Side-chain substitutions in a minibinder against a Rubellimicrobium Omp19 domain protein

A phenylalanine on a strand, set among prolines and charged side chains, marked the site studied here. The target was the alkaline proteinase inhibitor/outer membrane lipoprotein Omp19 domain-containing protein of Rubellimicrobium, and the starting design was a helical minibinder of 72 residues.

Target sequence: MRVAALLLLLATPAMAEVPGGDWIPLGPEEFEALVEGRTLTYAPEGGEVWGVERFEPGRRVTWMRLDGECLKGRWFPDGTSDAPQVCFSYEDGSGPFCFLFYRDGEAILSTALDGSDPELSTDAAPDLAGLSCDWLGA

Starting binder sequence: MDKNLTAEEFQEEARKLFKQYNSKDKKEKKEAAEKLKQLIEIFEGNEDLMKNKDARDKYEGIEFVVEVYARQ

The predicted pose of the binder on its target:
Amino acid sequence: MRVAALLLLLATPAMAEVPGGDWIPLGPEEFEALVEGRTLTYAPEGGEVWGVERFEPGRRVTWMRLDGECLKGRWFPDGTSDAPQVCFSYEDGSGPFCFLFYRDGEAILSTALDGSDPELSTDAAPDLAGLSCDWLGA
Amino acid sequence: MDKNLTAEEFQEEARKLFKQYNSKDKKEKKEAAEKLKQLIEIFEGNEDLMKNKDARDKYEGIEFVVEVYARQ
Repeated sequence: MRVAALLLLLATPAMAEVPGGDWIPLGPEEFEALVEGRTLTYAPEGGEVWGVERFEPGRRVTWMRLDGECLKGRWFPDGTSDAPQVCFSYEDGSGPFCFLFYRDGEAILSTALDGSDPELSTDAAPDLAGLSCDWLGA
Repeated sequence: MDKNLTAEEFQEEARKLFKQYNSKDKKEKKEAAEKLKQLIEIFEGNEDLMKNKDARDKYEGIEFVVEVYARQ
């Protein structure tokens, strides 16, 4: 009879999914210190940059999609210590969109809350870092 | 809505309302925005919430979302 084996299989632990490697979850203070003043690209691993986010003082952001969308917004922490969630809301009414953030030194990884859709963020090249929504429409 | 929320309950209610706010249904979005305004009032009337850093961080997000909604 295999009842004991079935009970062990039914008792599998529910584990939070994290990216592989040495990625360390970012709490809100660590995230703020790591990103403020930077302009970060967003790209799927091995993929192309599709957007750029400038992190400004006061938890303000300017998000610039390469397909022409340009949005000002804010980020704010979710406030839980067990899952370092950061949410973004934009002045067009979109959001809040919430993500998990991780670091490995200066490198930044983000995922959806279920651990899917990993994106790597690096400092934008100077020509992308100079983009500004303010000069497009004033 | 219960005015005696703990900081954890306040944050969890806000998470539920953010999910409702992101619905494709305009009526659900409006309902969520109205309830988020109630959460603002609860926070501003509750000294224990105002002293809690995590609740304050959540409040700042709520306030921005409601402000943006009102400007539509």

All structures, and the effect of every mutation, were computed rather than measured. Each variant was made from, and compared with, the working design, meaning the best binder up to that point.

1. The first variant was R15->Y + E60->K. Binder R15 had formed a salt bridge with target D78, and binder E60 with target R59 and R74. With these mutations in place, predicted binding fell. Y15 lay against target L113, while K60 found no lasting partner. The lost charge pairs probably mattered, although the two mutations could not be separated.

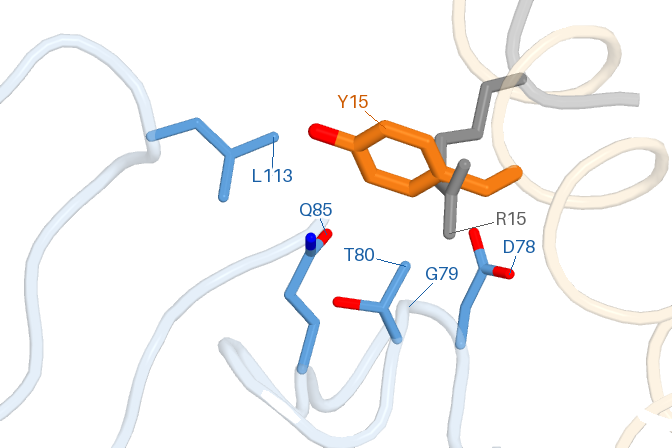
R15->Y, with the old side chain in gray, the new one in orange, and target residues including D78 and L113 in blue. In every panel, a dashed line is a polar contact in that particular model; only those that persist from model to model count as bonds in the text.

2. Y21->W + N22->Q altered helix 1, where Y21 had grazed target G93, G95 and P96, and N22 had hydrogen-bonded to the P96 backbone. On assessment, the variant was predicted to outperform the working design, and replaced it. W21 rested on target G93 and hydrogen-bonded to its backbone; Q22 kept the P96 bond and added packing against G95. The larger side chains may have reached this glycine-rich loop more easily.

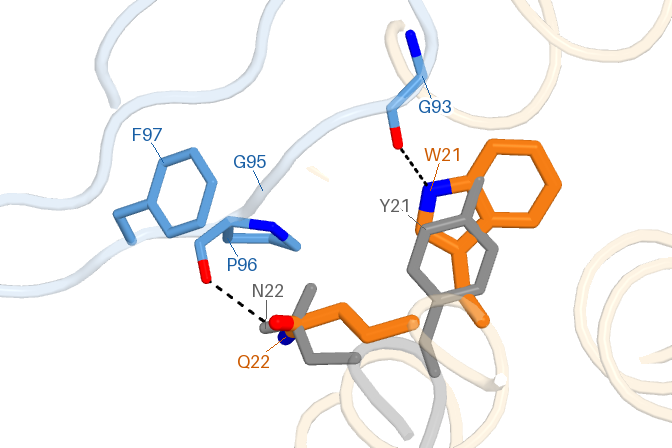
Y21->W + N22->Q beside target G93, G95, P96 and F97.

3. D57->H + F64->S altered helix 4. D57 had paired with target R59 and touched P77, while F64 had covered target G73, R74, S89, Y90 and E91. Modelled binding of the target deteriorated sharply. The binder could not be placed reliably, plausibly because a salt bridge and a broad aromatic contact were removed together.

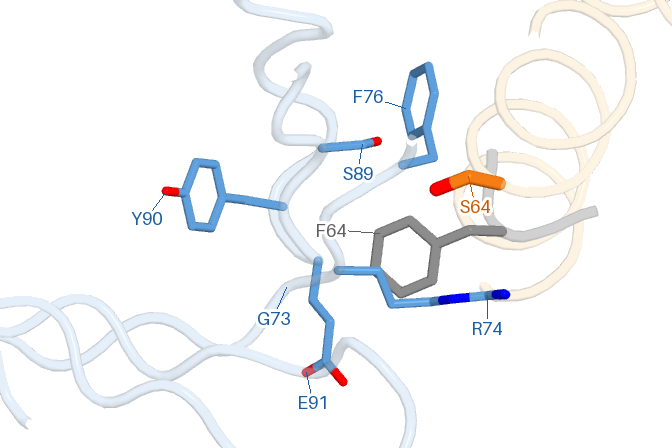
F64->S among target G73, R74, F76, S89, Y90 and E91.

4. F64->L + V65->S replaced the same ring, spanning two target strands, and a valine that had brushed target S89. The variant's predicted affinity was far lower than that of the working design. No dependable bound arrangement emerged. Leucine may have been a poor substitute for a flat ring, though the serine could also have contributed.

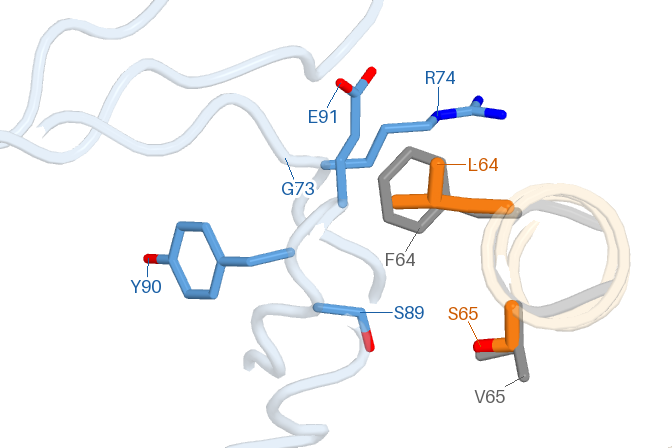
F64->L + V65->S near target G73, R74, S89, Y90 and E91.

5. K29->Q + K53->N removed two binder lysines, the first marginally touching target G93 and the second salt-bridged to target E29. With both in place, computed binding fell steeply. Neither new residue held a contact with the target. The E29 bridge was gone, but the contacts did not clearly explain so large a loss.

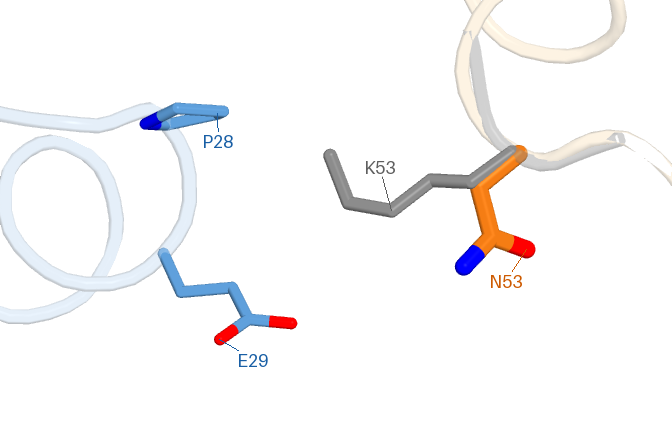
K53->N near target P28 and E29.

6. F64->T + Q72->K changed the ring lying across the target's strands and the binder's last residue, which had skimmed target E91, D92 and G93. The variant was predicted to underperform the working design by a wide margin. Its position on the target was uncertain, as with the earlier replacements of F64, which suggested that the shared loss of the ring was responsible.

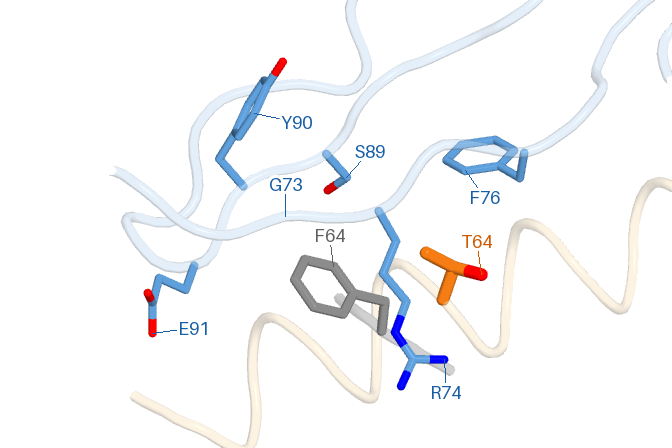
F64->T with target G73, R74, F76, S89, Y90 and E91.

7. F18->Y + Q22->L returned to helix 1. F18 had sat against target F76 and P96, and Q22 had touched target G95 and bonded to the P96 backbone. Predicted binding after these mutations deteriorated greatly. No reliable complex was obtained. A leucine side chain cannot form hydrogen bonds, and the added hydroxyl may have suited a nonpolar contact poorly; either could have been the cause.

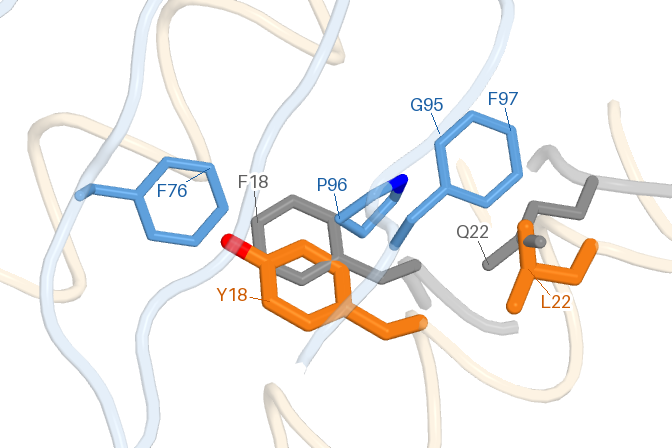
F18->Y + Q22->L beside target F76, G95, P96 and F97.

8. K58->M + F64->Y replaced a lysine salt-bridged to target D78 and the phenylalanine covering target G73, R74 and S89 to E91. The expected affinity was far higher, and this variant became the working design. M58 still lay against D78, without the charge pair. Y64 retained most of the ring's packing and hydrogen-bonded to the backbone of target E91. That bond was a plausible source of the gain, although neither mutation was tested alone.

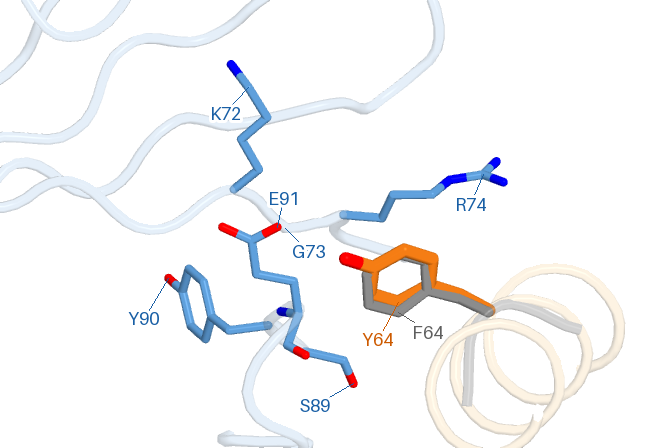
F64->Y among target K72, G73, R74, S89, Y90 and E91.

9. In Q11->N + D57->V, the glutamine had lightly touched target D78 and G79, and the aspartate had engaged target R59 and P77. With this pair in place, predicted binding fell sharply. N11 grazed D78 and V57 still met P77, but the R59 salt bridge vanished, as did the packing of binder W21 on target G93. The missing negative charge seemed the likeliest cause.

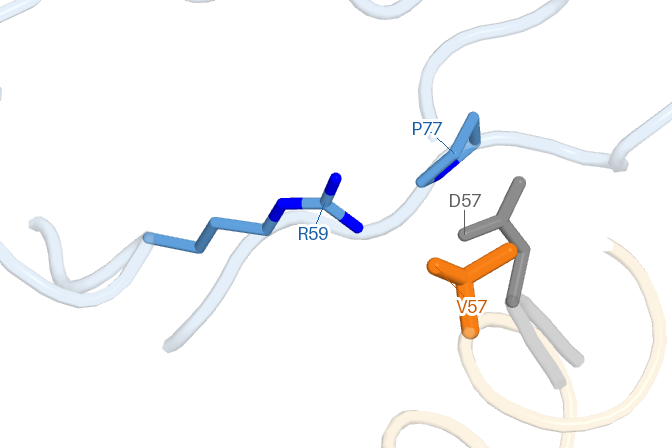
D57->V beside target R59 and P77.

10. E12->Q + A32->G changed two binder residues with no persistent target contact. The variant was predicted to perform like the working design, which was retained. Neither new residue engaged the target, which probably explained the tolerance; an added hydrogen bond from binder Q22 to the backbone of target G95 brought no evident benefit.

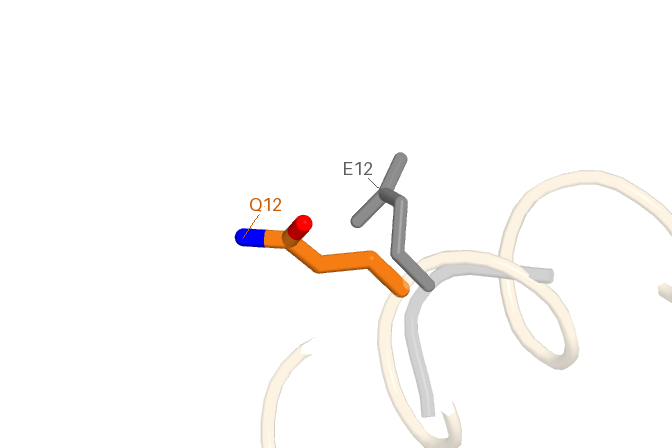
E12->Q, with no target residue near enough to be drawn.

11. D57->W + G61->N replaced the partner of target R59 and P77, along with a glycine that had scarcely reached target F76. Computed binding deteriorated markedly. W57 lay against target P28 and P77, and N61 against target F76 and P96, but the R59 bridge was lost and binder F18 no longer packed against F76. The new contacts apparently failed to make up for the old.

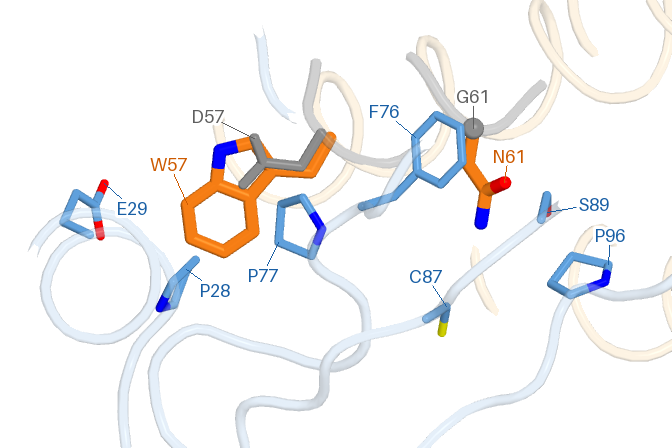
D57->W + G61->N with target residues including P28, F76, P77 and P96.

12. Before K53->R + R71->A, binder K53 had paired with target E29 while close to the like charge of target R59, and binder R71 had just reached target E91. Predicted affinity was about the same, and the working design stood. R53 kept the E29 bridge and A71 made no stable contact, suggesting that the arginine at position 71 had contributed little.

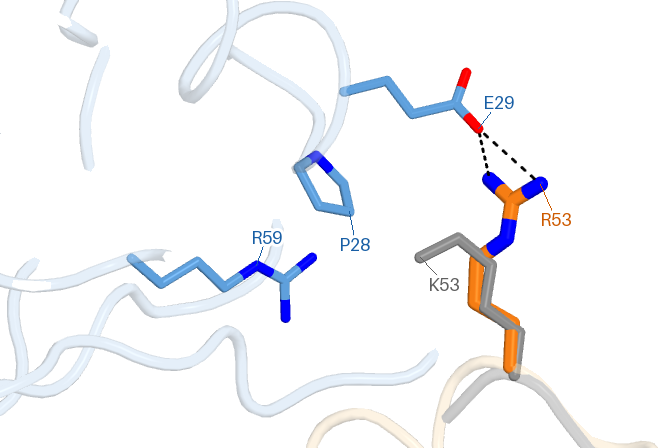
K53->R near target P28, E29 and R59.

13. D57->N + M58->K exchanged the aspartate bridging to target R59 for its amide, and restored lysine where methionine had rested on target D78. With these mutations in place, modelled binding fell steeply. K58 regained its D78 salt bridge, whereas N57 kept only the contact with target P77. Because asparagine resembles aspartate in size, this pointed to a need for charge at position 57, though the reversion may also have been costly.

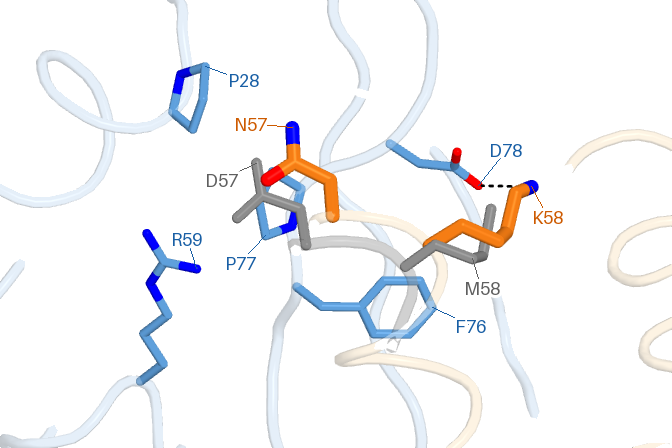
D57->N + M58->K beside target P28, R59, F76, P77 and D78.

14. K53->V + V68->H replaced the lysine paired with target E29 and the valine lying against target E91. The binder was predicted to underperform the working design severely. V53 had no steady partner, and although H68 still met E91, binder Y64 lost its hydrogen bond to that residue's backbone. The bulkier histidine may have disturbed the tyrosine, but an effect of V53 could not be excluded.

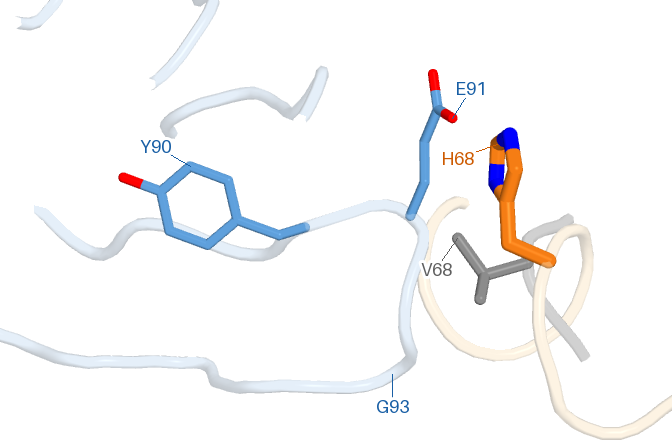
V68->H near target Y90, E91 and G93.

15. K53->N + R71->K again changed the partner of target E29, together with the arginine that grazed target E91. Predicted binding remained comparable, and the variant was not carried forward. Neither new residue maintained a target contact. The E29 bridge thus appeared dispensable here, so the loss in variant 5 may have reflected K29->Q or the earlier sequence background.

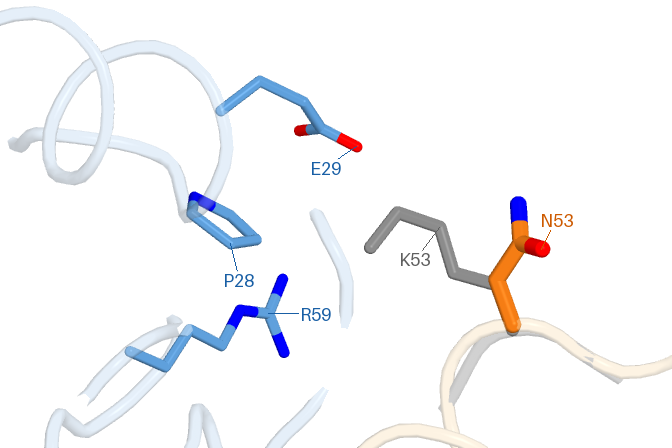
K53->N with target P28, E29 and R59.

16. K53->M + D57->I replaced the binder residues salt-bridged to target E29 and R59, respectively. The computed affinity was far lower than that of the working design. M53 held no contact, I57 kept only target P77, and binder Y64 lost its bond to target E91. Every variant lacking D57 had fared much worse, which implicated its salt bridge, although each carried a second mutation.

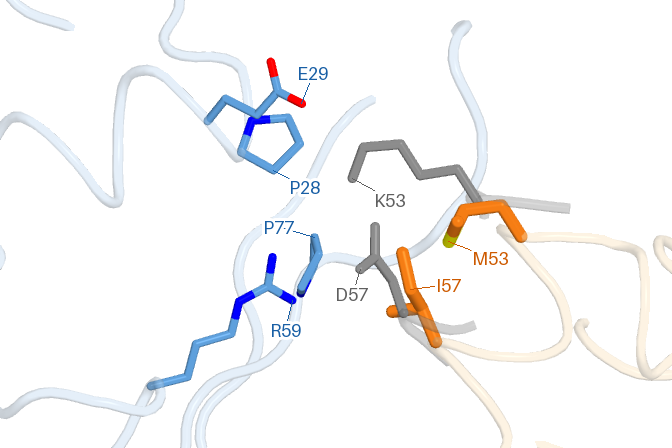
K53->M + D57->I near target P28, E29, R59 and P77.

The best design overall was variant 8, which carried Y21->W + N22->Q + K58->M + F64->Y. It was predicted to bind far better than the starting design, and its interface was modelled with confidence.

Final binder sequence: MDKNLTAEEFQEEARKLFKQWQSKDKKEKKEAAEKLKQLIEIFEGNEDLMKNKDARDMYEGIEYVVEVYARQ

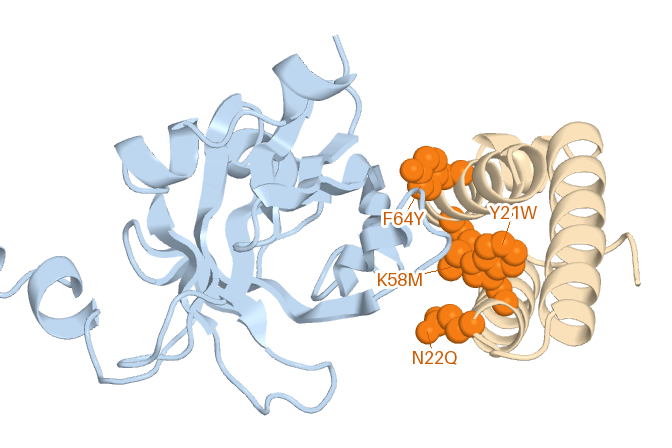
The final complex, with the target in pale blue, the binder in pale orange, and side chains that differ from the start as orange spheres.

Taken together, the predictions favored an interface carried by binder helices 1 and 4. On helix 4, they favored an aromatic ring at position 64 across the target's strands, best of all in the design where tyrosine bonded to the backbone of target E91. They also favored acidic residues at 57 and 60, facing target R59 and, for the latter, R74, with methionine at 58 and a compact valine at 68. On helix 1, the preferred set was R15 against target D78, F18 against target F76 and P96, and W21 with Q22 bonding to the backbone of the target loop from G93 to P96.

Binder positions 12, 32 and 71 tolerated the changes tried, and position 53 accepted arginine or asparagine in the final background. The predictions disfavored nonaromatic residues at 64, uncharged residues at 57, and variants that reversed the charge at 60 or lost the hydrogen bond from Y64. Since mutations were always made in pairs, these preferences for single positions remained inferences.